Side-chain changes in a minibinder against an AraC/XylS-type protein

The target was an HTH AraC/XylS-type domain-containing protein from Actinomycetes, possibly one domain of the full protein.

Target sequence: MQLLLTEVLRLHLDTAPAAGHGWLTALRDPVLGPALEQLHSAPDRKWTVAELASAAAVSRSVIDERFRTVLGRSSIRYLHDWRMHIAQNLLASTSLPIGSVARRVGYDSEEAFSRAFKRAFGEAPSLWRSTGSADAAGLRTAARRR

Starting binder, 90 residues: SEDRAIVERGVYQAELAVYFGEMDIEEGDVDPKDDEAVAALLKEVEEFLEEARVKYAEKIKDNPEAVEELKERIEEHYEEFKAYVEEKRQ

The two are predicted to dock like this:
Amino acid sequence: MQLLLTEVLRLHLDTAPAAGHGWLTALRDPVLGPALEQLHSAPDRKWTVAELASAAAVSRSVIDERFRTVLGRSSIRYLHDWRMHIAQNLLASTSLPIGSVARRVGYDSEEAFSRAFKRAFGEAPSLWRSTGSADAAGLRTAARRR
Amino acid sequence: SEDRAIVERGVYQAELAVYFGEMDIEEGDVDPKDDEAVAALLKEVEEFLEEARVKYAEKIKDNPEAVEELKERIEEHYEEFKAYVEEKRQ
């Protein structure tokens, strides 16, 4: 009984989206909405969980619980994923040097950024940009973003 | 400049709404072949983008070139989102 319940919960979390109707509805959440607005307004800021909670005027436990419940990941994991998403867009839509992209998404070191990017997307940023990977991912052209 | 920073903040809010709209499709919350669900998703994303445009345009209302840049960049994000949705419907 206990093992089966644990397995059902694990399968439910894997197959039921944590924010099923809730990715966009998270923007209306009274805690997550303000937190996401602050976070996304400053992707290069070195956010800590404590700072994010303070910006949202809630405790750390509240912000973490809401991120996990609604978005299915911790606030720190969400920030990492968002930074990688922004990096892809910058690489595809601009000619910024890799070091400049790294700084814009909150990395002090191009090397640390490159490792994180490769871990997330399978290729180093410069290689990803120079191959057809950006076009295959359906990312936007640089001309309209300049 | 301060106006450019405000434009960039507005564009980031548009990117957030589009990213979350894409995640609703990627994570299976919206079936791209369900016409009513897609129409609702497009409308909801458009509403978020319009909210961002109005909010940030007000902050730079004395700079009509920046207001136009904000509008154009937000419209680009919405057009890209519509193209993404159409691709997923195929």

The site was a largely helical surface of the target, with a hydrophobic patch (W23, L24, L27, L36, Y78, W82) and polar or charged neighbors (R28, E37, H40, S41, H85). The starting binder met it mainly with helices 1 and 2.

All structures and outcomes were computed, and no experiment backs them. Each candidate was built from the best design so far, called the reference, and compared with it. Changes always refer to the binder, and target residues are marked as such.

(1) E22T was predicted to be tolerated. Neither glutamate nor threonine at this helix 1 position held a steady contact with the target. Binder Y19 picked up packing against target Y78 without an apparent net benefit, and the starting design remained the reference.

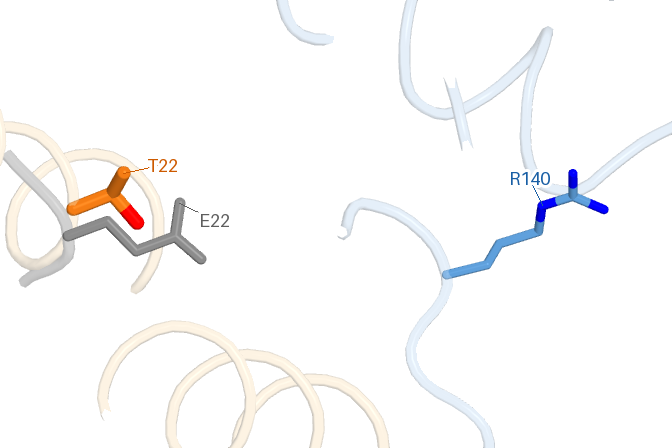
E22T near target R140, with the old side chain in gray, the new one in orange and the target in blue, as in all close-ups. The close-ups each come from a single predicted structure, whose polar contacts are dashed; the text goes by what most predictions agree on, which may be fewer bonds.

(2) L16F/D24E came out behind in the prediction and was dropped. In helix 1, L16 had packed against target L27, L36 and H40, while D24 had hydrogen-bonded to the backbone of target W23. The candidate could not be placed reliably. A bulkier ring or a longer acid might each disturb a close fit, but their effects were not separated.

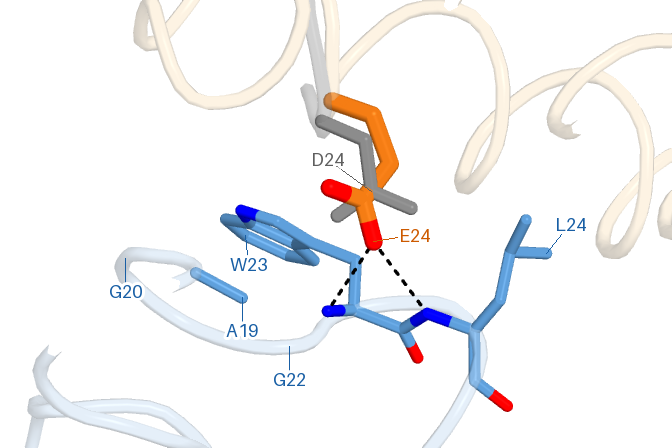
D24E with target A19, G20, G22, W23 and L24.

(3) With Y12K/D29K, the modelled interaction got stronger. Y12 in helix 1 had rested on target S41 and P43; lysine kept the S41 contact and hydrogen-bonded to its backbone. In a binder loop, D29 had only grazed the target, whereas K29 packed against target G22. The binder shifted, its E27 gained a hydrogen bond to target W23, and its D35 reached target L3 and V8. Neither change could be credited alone, and both entered the reference.

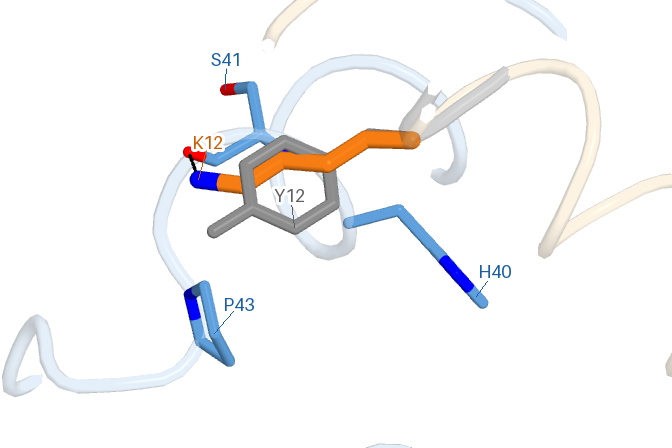
Y12K with target H40, S41 and P43, the old binder laid onto the new pose.

(4) E27K was predicted to be damaging and was discarded. This helix 1 glutamate had formed a salt bridge with target R73, besides packing against and hydrogen-bonding to target W23. Lysine lost these contacts and put a positive charge beside the arginine, so repulsion probably contributed. The binder also moved, and its D35 and V38 left target L3 and V8.

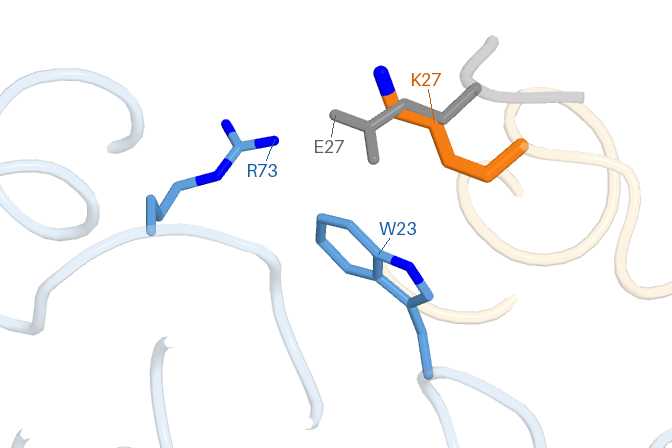
E27K with target W23 and R73.

(5) K82E left the modelled interaction about as strong as before and was not adopted. K82 in helix 3 had touched target L9, while glutamate found no steady partner. Binder D35 and V38 again lost target L3 and V8, this time without evident cost, suggesting that these outlying contacts mattered little.

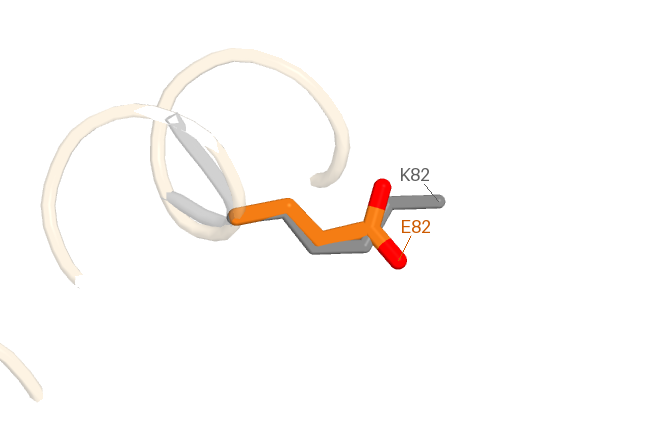
K82E, with the old binder laid onto the new pose and no target residue near enough to draw.

(6) G21P came out far behind in the prediction and was rejected. G21 lay within helix 1, just brushing target L24, and the proline candidate had no dependable binding pose. Proline lacks the backbone NH needed for helical hydrogen bonding, so it probably distorted the main contact helix.

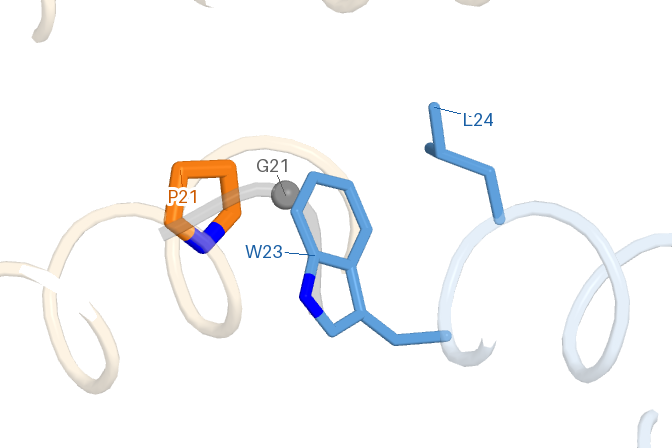
G21P with target W23 and L24.

(7) E22F/F48L/A52R was predicted to be advantageous and became the reference. In helix 2, A52 had lacked a steady contact, but arginine reached target E37 and formed a salt bridge. L48 kept the phenylalanine's packing on target L27 and R28 while giving up target L24, and F22 had no steady partner. As the pose shifted, binder Q13 gained a hydrogen bond to the backbone of target E37, and the contacts with target L3 and V8 disappeared. Better pairing around target E37 was a plausible cause, although no change was isolated.

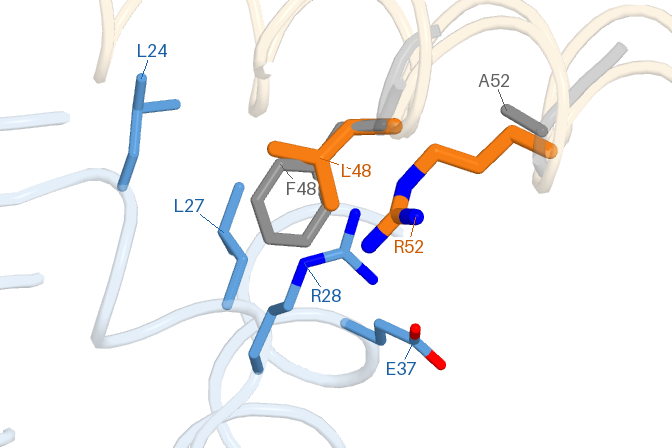
F48L and A52R with target L24, L27, R28 and E37.

(8) The modelled interaction got weaker with L16D/K55R, which was set aside. Aspartate at 16 hydrogen-bonded to target H40 and touched target W82, but abandoned the leucine's packing on target L27 and L36. R55 in helix 2 preserved the lysine's salt bridge to target E37. The pose moved, and binder E51 lost its salt bridge to target R28.

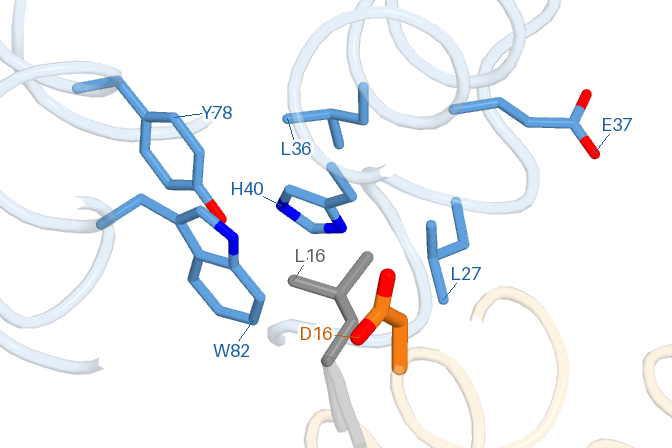
L16D with target L27, L36, E37, H40, Y78 and W82.

(9) L16D alone was predicted to be severely damaging, so L16 stayed. Aspartate again traded target L27 and L36 for H40 and W82, and binder Q13 lost its hydrogen bond to the backbone of target E37. The new bond to the histidine apparently could not repay the cost of placing a charge against a hydrophobic patch. K55R may have softened that cost in candidate 8.

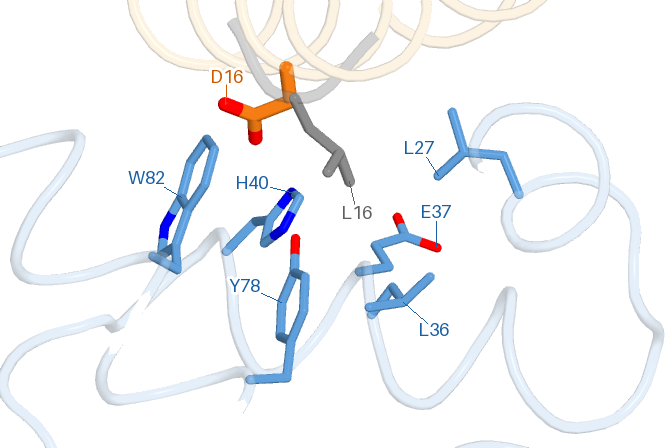
L16D as a single change, with target L27, L36, E37, H40, Y78 and W82.

(10) Q13R/E76R fell behind the reference in the prediction and was not kept. In helix 1, arginine replaced the glutamine's hydrogen bond to the backbone of target E37 with a salt bridge to its side chain. Binder K55 lost its own bridge to that glutamate as the pose shifted, so the new pair may merely have displaced an old one. Position 76 in helix 3, previously without a steady contact, now brushed the like-charged target R145 and R146.

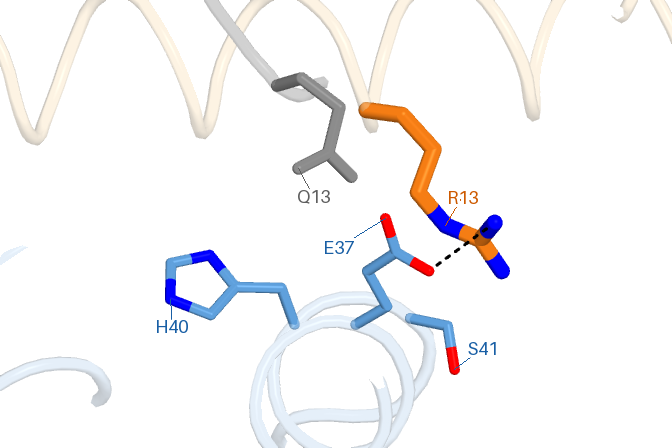
Q13R with target E37, H40 and S41.

(11) K12F/F20E/F22K made the modelled interaction much weaker and was discarded. No credible pose emerged. In helix 1, F20 had packed against target W23, L24, L27, L36 and Y78, a poor environment for a carboxylate. That change was the likeliest cause, although K12F also removed the side chain that had hydrogen-bonded to target S41. F22 had had no steady contact to lose.

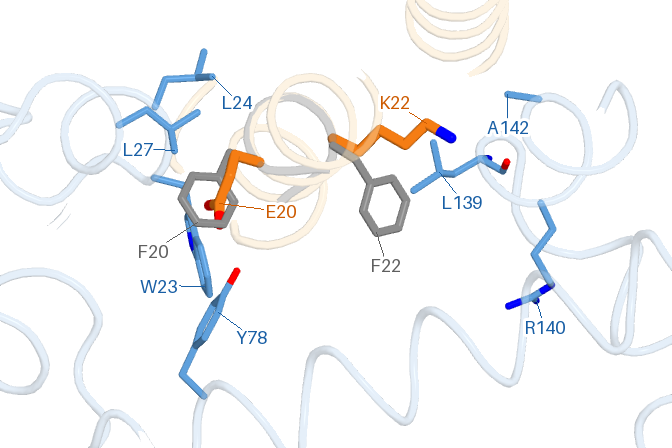
F20E and F22K laid onto the earlier design's pose, with target W23, L24, L27, Y78, L139, R140 and A142.

(12) Q13M/E15M/F22M, all in helix 1, was predicted to be damaging and was dropped. M13 spread across target E37, H40 and S41 but could not reproduce the glutamine's hydrogen bond. M15 and M22, replacing residues without steady contacts, only grazed target W82 and H85, respectively. As in candidate 10, the loss was consistent with a useful role for that bond, without proving it.

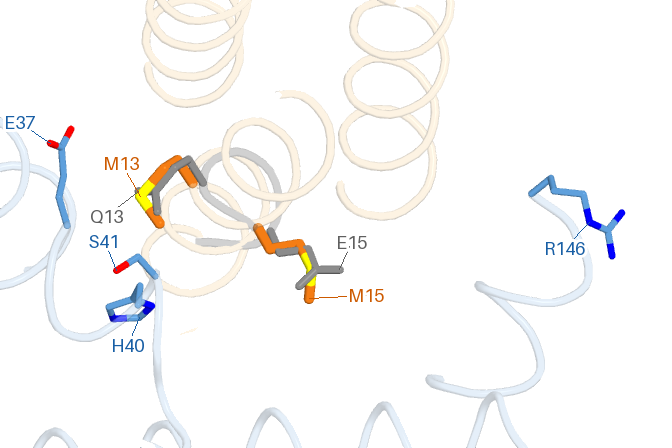
Q13M and E15M with target E37, H40, S41 and R146.

(13) With E15L/E51L/H77M, the prediction put the candidate far behind, and the reference stood. The complex could not be modelled with confidence. Of the replaced residues, only E51 in helix 2 had held a steady contact, its salt bridge to target R28. Losing it may have mattered, but E15L in helix 1 and H77M in helix 3 could also have affected the binder's fold.

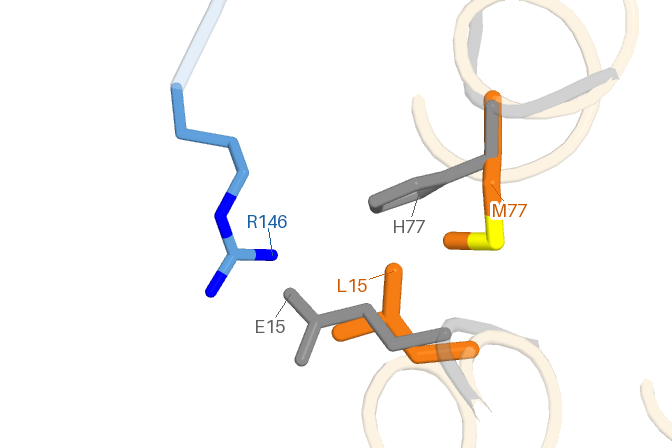
E15L and H77M laid onto the earlier design's pose, with target R146.

(14) V45Y was predicted to be highly damaging and was rejected. The compact valine in helix 2 had packed against target L24, whereas the tyrosine candidate found no reliable pose. There was probably too little room for a large aromatic ring.

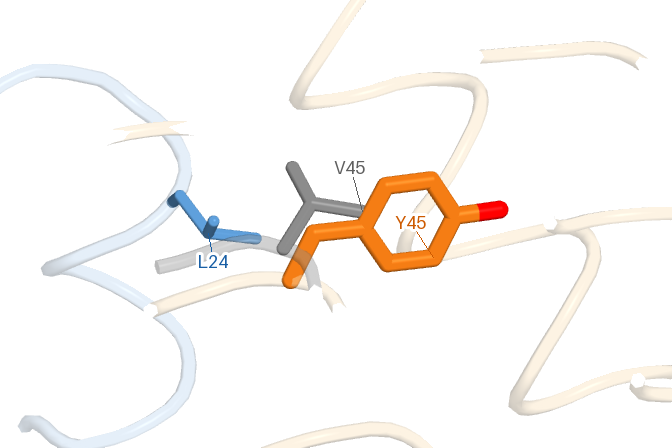
V45Y with target L24.

(15) Under F20E/E80Q the modelled interaction became far weaker, and neither change was kept. The pose was again uncertain. E80 in helix 3 had only skimmed target A142 and A143, while F20 had occupied the hydrophobic patch. Together with candidate 11, this pointed to a charge at 20 as the problem, though F20E was never tested alone.

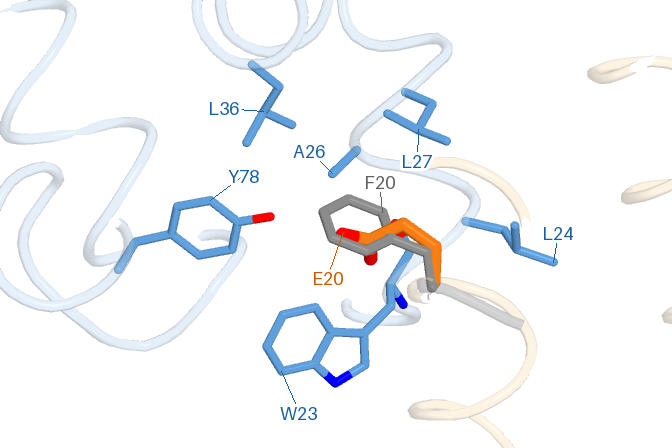
F20E laid onto the earlier design's pose, with target W23, L24, A26, L27, L36 and Y78.

(16) A17I came out level with the reference in the prediction and was not carried forward. Alanine in helix 1 had made only glancing contact with target L24 and L27, and isoleucine packed against the latter. The position accepted more hydrophobic bulk without a clear reward.

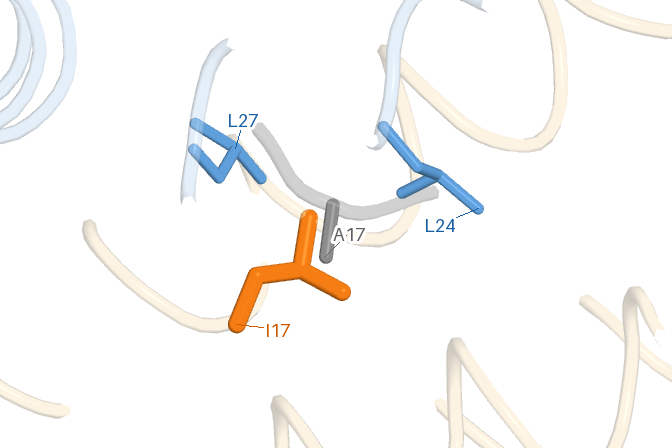
A17I with target L24 and L27.

(17) Y19L/F20M/F22M finished far behind in the prediction and was set aside. In helix 1, L19 kept the tyrosine's contact with target W82 but lost target H85. M20 held target W23, L24 and L27 but not L36 or Y78, and M22 had no steady partner. The binder shifted, its Q13 and K55 lost their polar bonds to target E37, and its L48 left target L27. This candidate alone could not show which change was responsible.

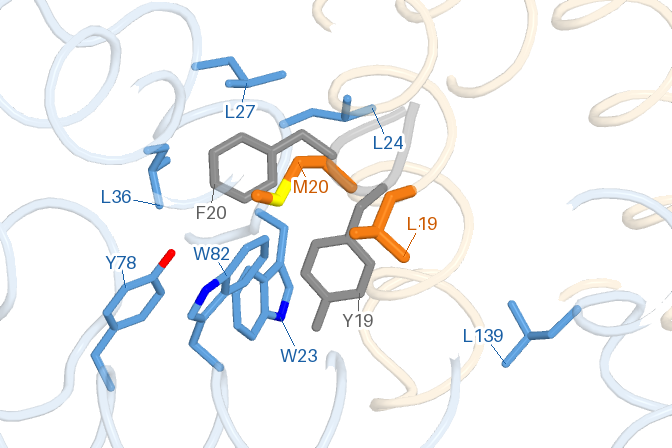
F20M and Y19L with target W23, L24, L27, L36, Y78, W82 and L139.

(18) F20M by itself was predicted to be strongly advantageous and became the reference. Methionine packed against target W23, L24, L27 and Y78, giving up only L36. In the shifted pose, binder L16 gained target E37, Y19 gained target Y78 and F22 gained target H85, although K55 lost its salt bridge. The flexible side chain probably let helix 1 settle more favorably. The loss in candidate 17 therefore appeared to stem from Y19L, F22M or their combination with M20.

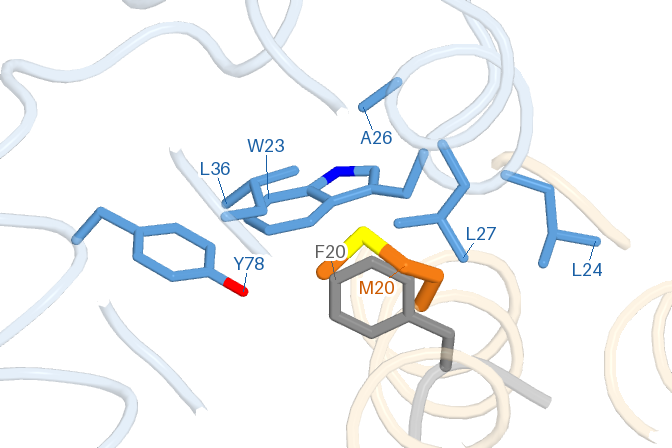
F20M with target W23, L24, A26, L27, L36 and Y78.

(19) The modelled interaction got much weaker with M20I, so methionine was retained. Isoleucine held target W23 and L27 but lost L24 and Y78. The pose moved, and binder D24 lost a hydrogen bond to the backbone of target L24. Hydrophobicity was evidently not enough: the short, β-branched isoleucine probably lacked the reach of methionine or phenylalanine.

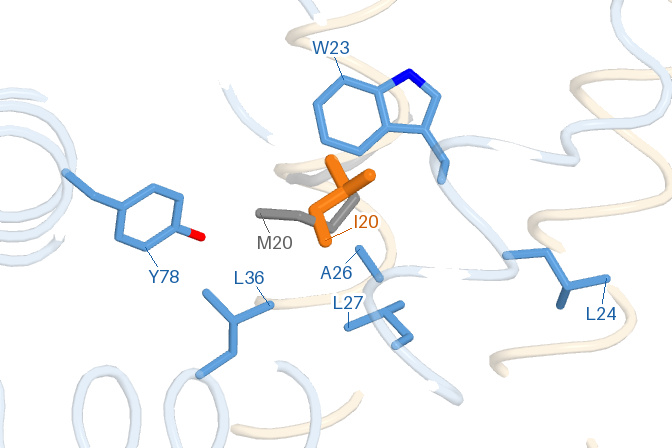
M20I with target W23, L24, A26, L27, L36 and Y78.

Candidate 18 was the best design overall. It carried Y12K/F20M/E22F/D29K/F48L/A52R, had a confidently modelled interface and came out far ahead of the start in the prediction.

Final binder: SEDRAIVERGVKQAELAVYMGFMDIEEGKVDPKDDEAVAALLKEVEELLEERRVKYAEKIKDNPEAVEELKERIEEHYEEFKAYVEEKRQ

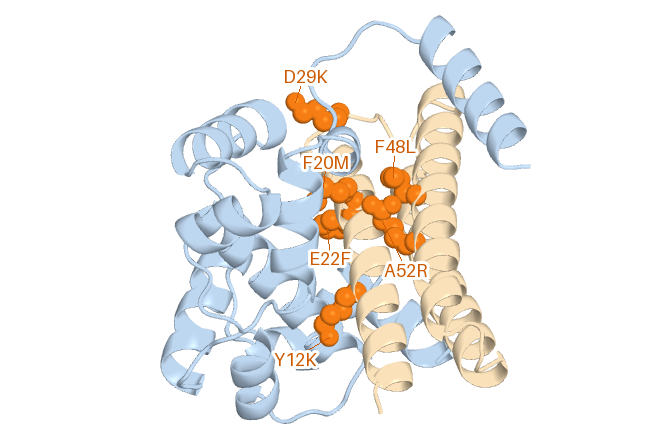
The final complex, with the target in pale blue, the binder in pale orange and side chains that differ from the start as orange spheres.

The predictions favored a binder that covered the target's hydrophobic patch with well-fitted side chains from helix 1. Position 20 did best with a long, flexible, nonpolar methionine spanning target W23, L24, L27 and Y78, and position 16 with leucine against target L27 and L36. Aromatic Y19 and F22 lay against target H85, with Y19 also covering target H40, Y78 and W82, though neither residue's contribution was isolated. Helix 2 added the compact V45 on target L24 and L48 on target L27.

Around this core, the predictions favored an acid at 27 facing target R73. With less direct evidence, they also supported an acid at 51 facing target R28, and Q13 and D24 as hydrogen-bond partners for the target backbone. K12, K29 and R52 arrived only in combinations, and of these only K12 remained a clear contact, on target S41. The features to avoid were an acid at 16 or 20, isoleucine at 20, a positive charge at 27, proline at 21 and a bulky ring at 45.